Biochemist: This site on the preprotein translocase subunit SecB from Verrucomicrobiales poses a mixed chemical problem: a strand edge with backbone groups to pair, and nonpolar patches interspersed with charges. We have a 63-residue minibinder to fit it.

Target: MKLSPIQLLDYHVTSLTVEASVSFQCDKPMDLDPADLHVSASVRLLNDGDDPRWAVTLSLRHEPVEGKNIPYRLVIELVGLVSTVMKKINDGVKHAVEVNGPSMLFGAAREILREATARGPHGSIIIPSASFFTSPPVVEVSEEKAPQISAEKKKRQRPME

Starting binder: MNEILERFARKMRAEGMPVELESRFEEGRGWKLRMRVLYPAEDEEALRRLLRRMMERVRRARQ

Computed backbone of the complex, before any changes:
């Protein structure tokens, strides 16, 4: 086994809401359509010395949609601390963190939501899978610069080009 | 039910961040769990403070 050059050192849940839909119909199939899952993530370099650290923020929502039989309103936000083995910071390293960081946090979010719904009135659910490397390119107006903690919000998508 | 909220609340409080917890079970009305940092997630100052504490704690643990 070889360790990944990108490691999730720790994370915290900064926001969690799980609310059962009162209009859910238990005798019909659940709708857990990936198209209704809204995910955003951002990365920020915290220091650029000989031990680089990155903040990765993940925000995830899966909310009831009219006409669909969705069991819960789900909102979760996480912040993770990520390390890289490479001391040089370049666009390639940043892109790797922007793909792998949110992916690792998404795995955590998925399990947390499964546990949180385990004893819910509509049963336990597993949110659909997401990919952080298949989004269309987006040209974004961004002023975010490493290596400071900045006021930038976690509304970035795949702006990594 | 409260177990999940308390787990994550305890972790956040260990970082010195106050959290708000809500759990509700109302017959015929709804079922809800909620946890959030008392400083909203979009509060950049609160997020910055959390990140600094996380970095320091991880640094100590890995020495």
């Amino acid at each position: 086994m070889k360790l990944s050059p990108i490691q999730l050192l720790d994370y915290h849940v900064t926001s969690l809401t799980v609310e059962a839909s009162v209009s859910f119909q238990c005798d019909k199939p659940m709708d857990l359509d990936p198209a209704d899952l809204h995910v955003s993530a951002s990365v920020r370099l915290l220091n650029d010395g000989d031990d680089p650290r990155w903040a990765v923020t993940l925000s995830l929502r899966h909310e009831p949609v009219e006409g669909k039989n969705i069991p819960y309103r789900l909102v979760i936000e996480l912040v993770g601390l990520v390390s890289t083995v490479m001391k040089k910071i370049n666009d390639g390293v940043k892109h790797a963190v922007e793909v792998n960081g949110p992916s690792m946090l998404f795995g955590a979010a998925r399990e947390i939501l499964r546990e949180a719904t385990a004893r819910g009135p509509h049963g336990s659910i597993i949110i659909p899978s997401a990919s952080f490397f298949t989004s269309p390119p987006v040209v974004e107006v961004s002023e975010e610069k490493a290596p400071q903690i900045s006021a930038e919000k976690k509304k970035r998508q795949r702006p990594m080009e | 039910m409260n177990e999940i909220l308390e787990r994550f609340a305890r972790k956040m409080r260990a970082e010195g961040m106050p959290v708000e917890l809500e759990s509700r079970f109302e017959e015929g009305r709804g079922w809800k769990l909620r946890m959030r940092v008392l400083y909203p997630a979009e509060d950049e100052e609160a997020l910055r403070r959390l990140l600094r504490r996380m970095m320091e704690r991880v640094r100590r643990a890995r020495q």

Structural biologist: The binder's second strand hydrogen-bonds along the target's edge from T14 to A20. Its first helix reaches the target helix bearing I112 and E115, and its second lies across the sheet near L46 and L81. All structures and binding outcomes here are computational estimates, and none has been measured. Each variant is compared with the parent, the best design so far.

Biochemist: What do the binder mutations I4→L and R34→M do to binding?

Structural biologist: They strengthen predicted binding, and this variant becomes the parent. L4 rests against the target's E115 and A116 as isoleucine does, while M34, like arginine, only grazes the target's L16 and T17. Binder F8 gains target L16, but binder M12 loses target T14. These small shifts don't reveal which mutation helps.

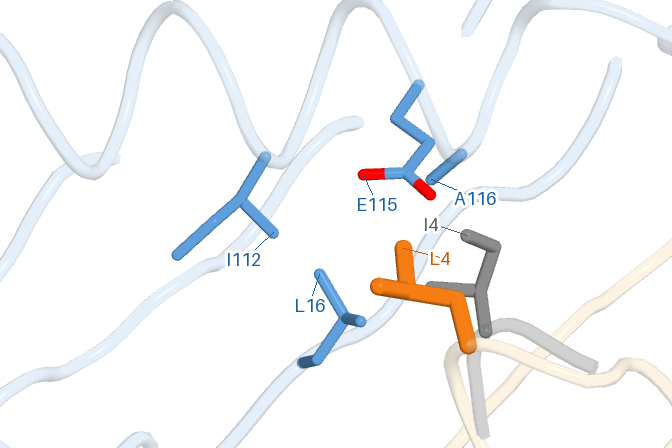
I4→L near the target's L16, I112, E115 and A116, with the old side chain gray, the new one orange and target residues blue. These views use one predicted model apiece and draw its polar contacts as dashes; the text goes by what most predictions agree on, which may be fewer bonds.

Biochemist: In the model, do L33→Y, A41→G and E44→D tighten or loosen the complex?

Structural biologist: Neither; the modelled complex is about as tight, so the parent stays. Y33 keeps the backbone hydrogen bond to target V18, D44 keeps the salt bridge to target R44, and binder position 41 still has no steady contact. Two polar links elsewhere disappear at no evident net cost.

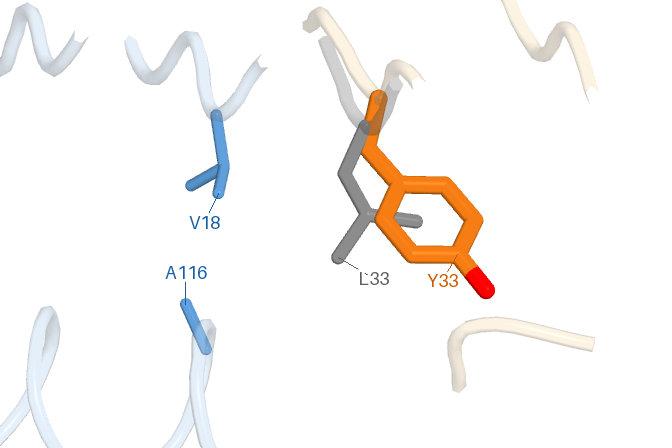
L33→Y beside the target's V18 and A116.

Biochemist: Is the variant with F8→H, M12→I and L47→F a gain or a loss?

Structural biologist: A predicted gain, and the new parent. Where leucine only brushes the target's R44 and V79, the larger F47 ring settles against both and reaches I149. I12 adds target T14 to its contact with H12. H8 keeps the target's V13 and I112 but releases L16. Binder K11 also gains a salt bridge to target D10 and a hydrogen bond to the Y11 backbone. Fuller packing may help, though no mutation is isolated.

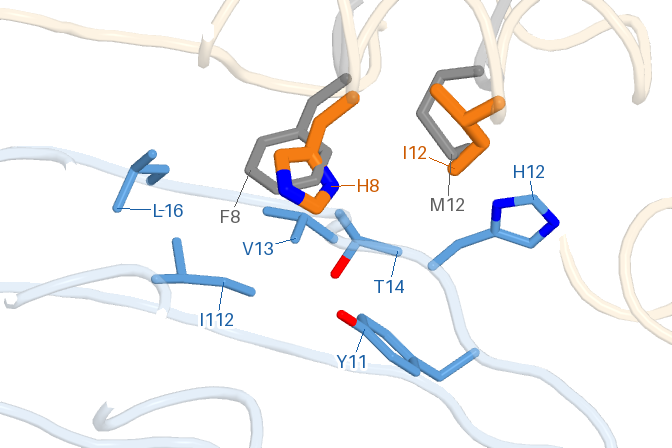
F8→H and M12→I among the target's H12, V13, T14 and I112.

Biochemist: Is binding impaired by R48→D with L51→A?

Structural biologist: No, it's preserved in the prediction, and we keep the parent. D48 turns a like-charge encounter with target R44 into a salt bridge, while the smaller A51 keeps target L46 but loses A55. The effects might cancel, though the binder also shifts position.

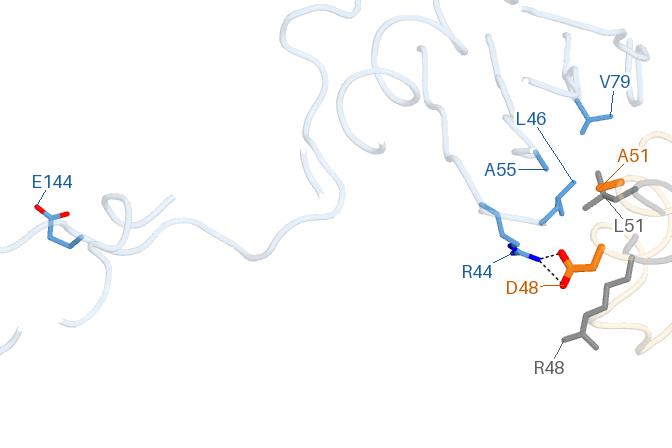
R48→D and L51→A near the target's R44, L46 and A55.

Biochemist: Is the I12→P, A41→H variant worth synthesizing for tighter binding?

Structural biologist: No, it's predicted to bind worse. P12 keeps target H12 but loses T14, and H41 finds no steady partner, just like alanine. Proline lacks the amide hydrogen a helix needs, so it may disturb the binder's first helix.

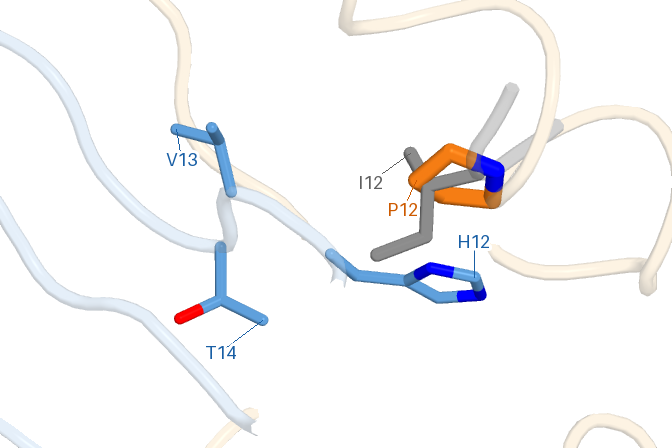
I12→P by the target's H12, V13 and T14.

Biochemist: Do L5→F, E15→K and R48→K weaken or strengthen the association?

Structural biologist: They weaken it greatly in the model. The local changes look harmless: F5 gains the target's L16 and V18, K15 keeps the hydrogen bond to target H12 without glutamate's repulsion from D10, and K48 hardly meets target R44. However, binder K11 loses its hold on the target's D10, Y11 and H12. Perhaps E15, one helical turn away, helps position that lysine.

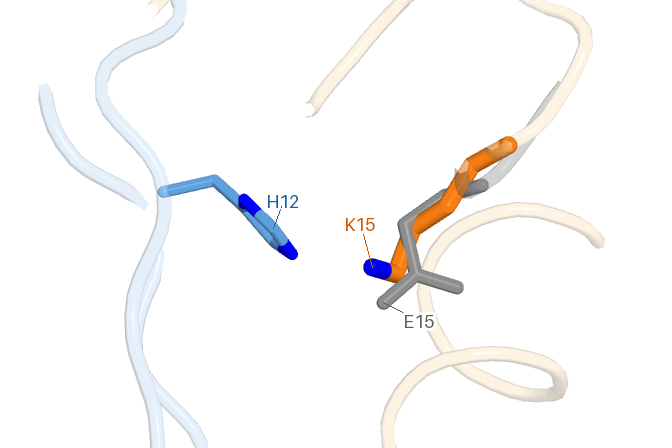
E15→K next to the target's H12.

Biochemist: What happens to binding with R24→Q, K32→L and E44→Q?

Structural biologist: Nothing notable; predicted binding holds steady, and the parent is retained. The glutamines give up salt bridges to the target's E19 and R44. L32 still touches target E19 and removes a positive charge near target R73. Either those bridges contribute little or that relief offsets them.

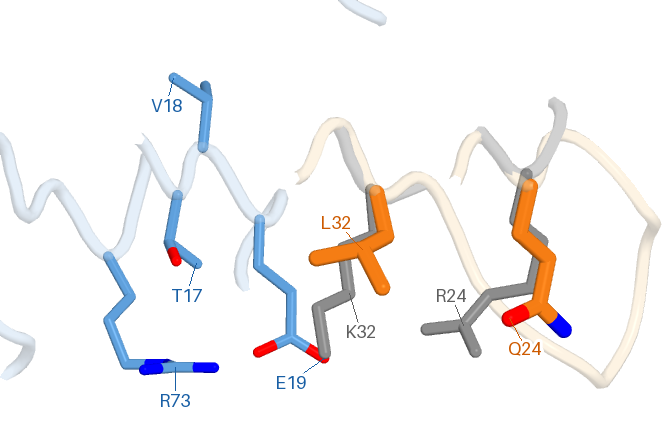
K32→L and R24→Q near the target's E19 and R73.

Biochemist: Do W31→N and F47→D tighten or loosen the modelled complex?

Structural biologist: They loosen it considerably. Tryptophan lies against the target's V18, A20, Y72, G120 and P121, whereas asparagine keeps only P121 and the backbone bond to A20. D47 trades the ring's packing for a salt bridge to target R44, and binder K11 loses its polar links. One new charge pair apparently cannot replace two aromatic surfaces.

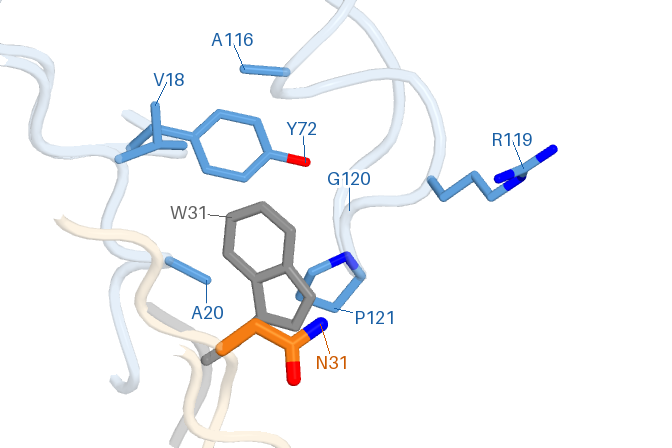
W31→N among the target's V18, A20, Y72 and P121.

Biochemist: Would you call K32→H, L33→K and M35→D a gain or a loss?

Structural biologist: Seemingly a large loss, with no reliable binding arrangement predicted, so I can't describe new contacts. In the parent, K32 touches target E19, L33 and M35 pair with the backbone of the target's V18 and L16, and M35 touches target V13. Charges at those two nonpolar positions could upset the pairing or the binder's fold.

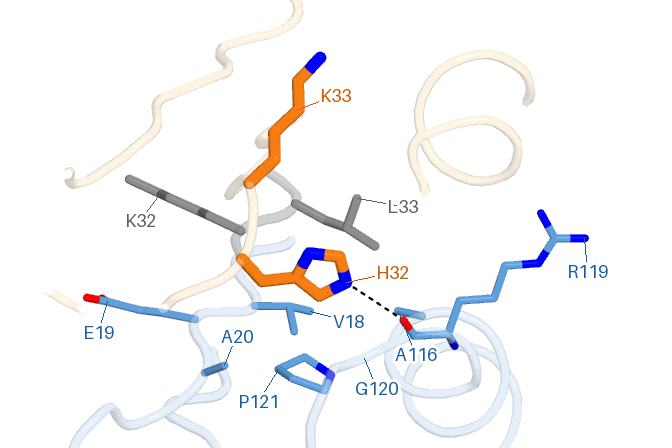
K32→H and L33→K near the target's V18, E19 and A116.

Biochemist: Do H8→N, K32→E and E44→R impair binding?

Structural biologist: Yes, severely, according to the prediction. N8 hydrogen-bonds to the backbone of target V13 but loses I112, and E32 puts an acid beside target E19. The arginine at binder position 44 forfeits the bridge to target R44, and binder R7 loses its bridge to target E115. Lost packing and charge repulsion are both plausible causes.

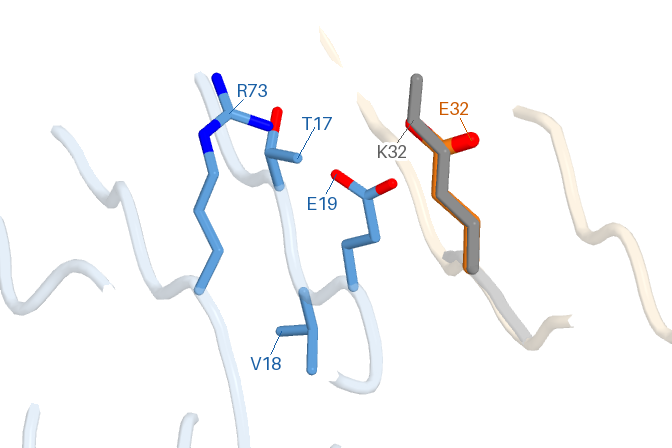
K32→E beside the target's E19 and R73.

Biochemist: Would E42→Q with R62→D be worth making?

Structural biologist: Probably not; predicted binding looks unchanged, so the parent stands. Binder position 42 has no steady contact either way. D62 removes a like charge near target R53 but scarcely reaches it, forming no salt bridge.

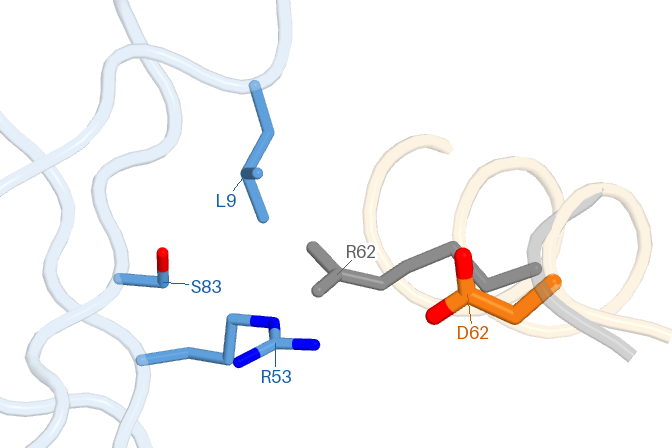
R62→D near the target's L9, R53 and S83.

Biochemist: Does the variant with W31→F, A41→M and L51→V weaken or strengthen the association?

Structural biologist: It strengthens the predicted association and becomes the parent. F31 loses the target's V18 and Y72 but keeps A20, G120 and P121. M41 reaches the target's T14 and V79, which alanine does not. V51 keeps target L46 and gives up A55, while binder F47 gains the target's A55 and T57, and binder L50 gains V79. I infer better coverage of the sheet, but can't divide the credit.

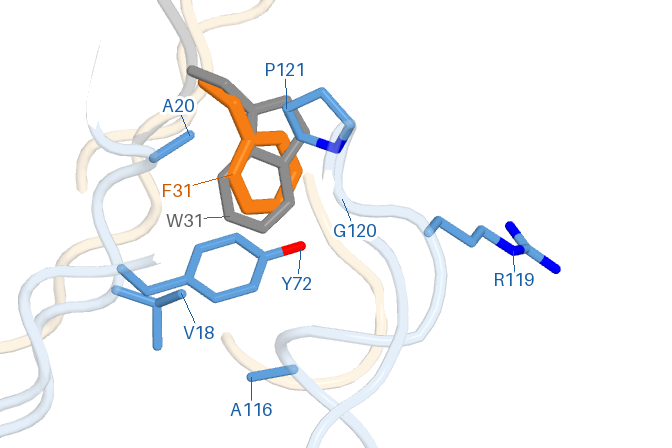
W31→F near the target's A20, Y72, G120 and P121.

Biochemist: How do E44→S and M54→I affect binding?

Structural biologist: They sharply weaken predicted binding. Flexible M54 spans the target's D10, Y11, H12, G80 and L81, whereas the shorter, branched isoleucine holds only H12 and L81. Binder I12 also loses target T14. S44 drops the bridge to target R44, but the E44→Q variant tolerates that, so I suspect position 54 more.

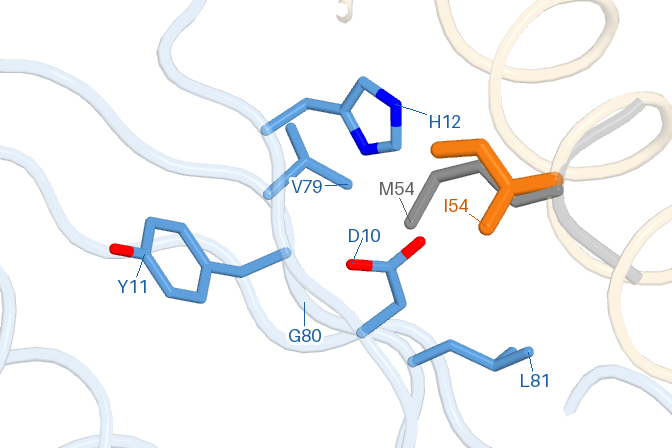
M54→I among the target's D10, Y11, H12, G80 and L81.

Biochemist: Is the complex tighter or looser with H8→F, M34→T and F47→L?

Structural biologist: Much looser in the model. F8 touches the target's V13 and I112 as histidine does, and T34 stays as marginal as methionine. L47 keeps the target's T57 and V79 but loses R44 and A55, and binder L33 loses target A116. The missing ring at 47 is a likely contributor.

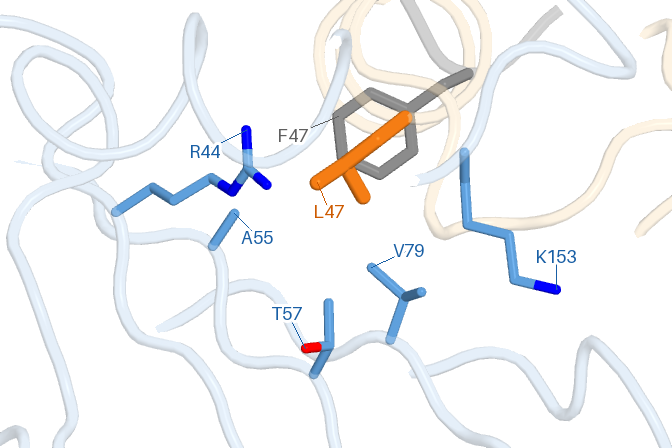
F47→L by the target's R44, A55, T57 and V79.

Biochemist: In your view, is L33→Q with R57→Q a gain or a loss?

Structural biologist: A loss, going by the prediction. Q33 keeps the backbone bond to target V18 but loses leucine's contact with A116, and Q57 gives up the salt bridge to target D10. Either could matter. Tyrosine's earlier tolerance at 33 suggests a preference for a largely nonpolar side chain there.

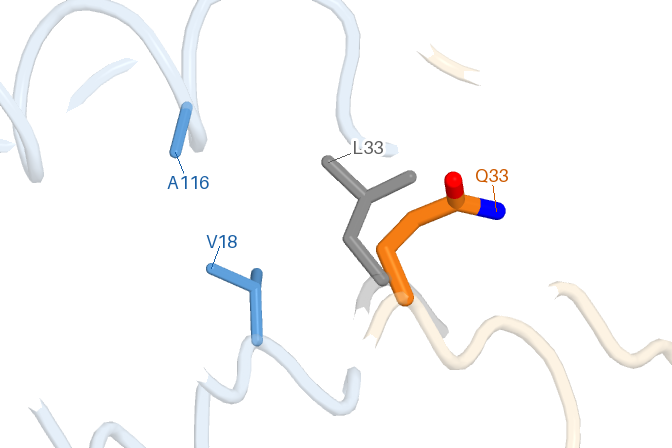
L33→Q beside the target's V18 and A116.

Biochemist: Is binding impaired by H8→W, F47→L and M55→V?

Structural biologist: Yes, badly impaired in the model. W8 adds target Y11, but L47 again loses the target's R44 and A55, and V55 keeps target L81 while losing methionine's reach to L46 and R53. Binder M41 and V58 also shed contacts. Smaller side chains seem to leave the second helix poorly seated.

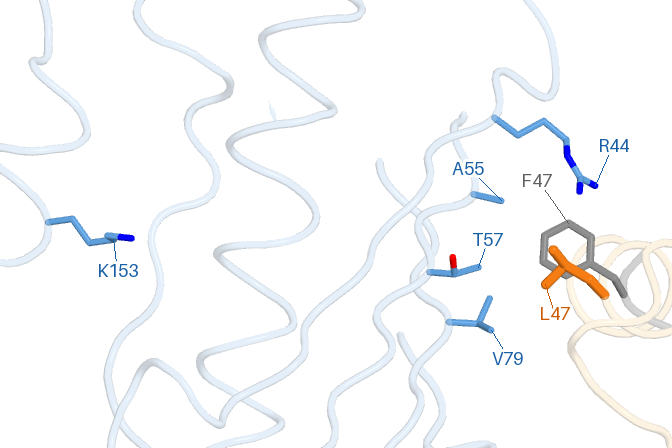
F47→L with the target's R44, A55, T57 and V79.

Biochemist: Should I synthesize the E15→Y, E44→Y, V58→L variant for tighter binding?

Structural biologist: No, it's expected to bind worse. Y15 still hydrogen-bonds to target H12, Y44 touches target R44 without a salt bridge, and L58 meets the target's L9 and L81 as valine does. Binder I12 loses target T14, and binder K11 loses its links to the target's D10 and Y11. That echoes the E15→K variant, again suggesting that glutamate supports K11.

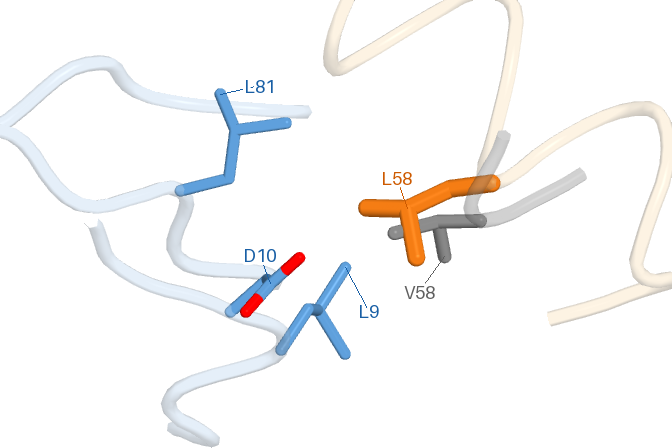
V58→L near the target's L9, D10 and L81.

Biochemist: Do F31→Y, M35→Q and E42→K weaken or strengthen the association?

Structural biologist: They weaken it drastically in the prediction, which finds no dependable placement for the binder. In the parent, F31 meets the target's A20, G120 and P121, M35 pairs with target L16, and E42 has no steady partner. Without new contacts the cause is uncertain, though both variants with a polar residue at 35 end this way.

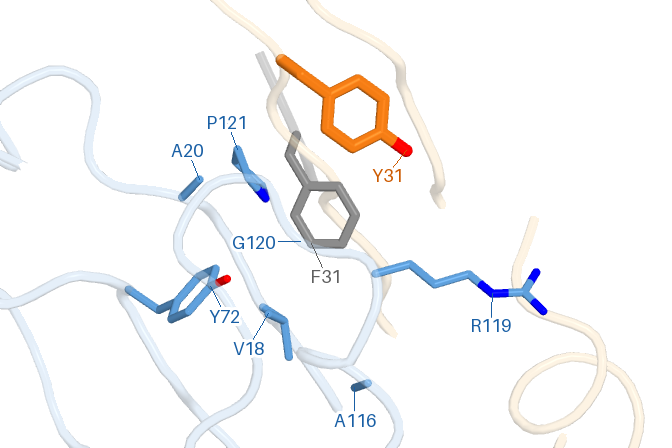
F31→Y near the target's A20, G120 and P121, with the variant laid onto the parent's pose.

Biochemist: Which design comes out best overall?

Structural biologist: The one carrying I4→L, F8→H, M12→I, W31→F, R34→M, A41→M, L47→F and L51→V. It is predicted to bind far better than the starting design, with a confidently modelled interface.

Final binder: MNELLERHARKIRAEGMPVELESRFEEGRGFKLMMRVLYPMEDEEAFRRLVRRMMERVRRARQ

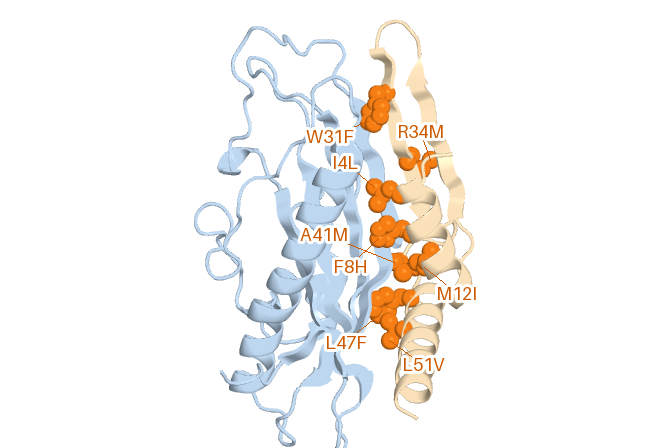
The whole final complex, with the target pale blue, the binder pale orange and side chains that differ from the start as orange spheres.

Biochemist: So what does this target want from a binder?

Structural biologist: The predictions favor a strand paired with the target's T14 to A20, with nonpolar packing on both sides, although grouped mutations make each preference an inference. On that binder strand, they favor phenylalanine or tryptophan at 31 against the target's G120 and P121, and largely nonpolar residues at 33 and 35.

Over the target's sheet, they favor an aromatic ring at binder position 47, methionine's reach at 41, 54 and 55, and R57 facing target D10. Position 51 can be small. In the binder's first helix, they favor L4, H8 and I12 for packing, with K11 and E15 together at the target's D10 to H12.

They disfavor polar replacements at 33 and 35, smaller side chains at 47, shorter branched ones at 54 and 55, proline at 12, and possibly an acid at 32 beside target E19. Adjusting charges at binder positions 24, 44, 48 and 62 brings no predicted gain in these variants, so preserve the pairing and packing first.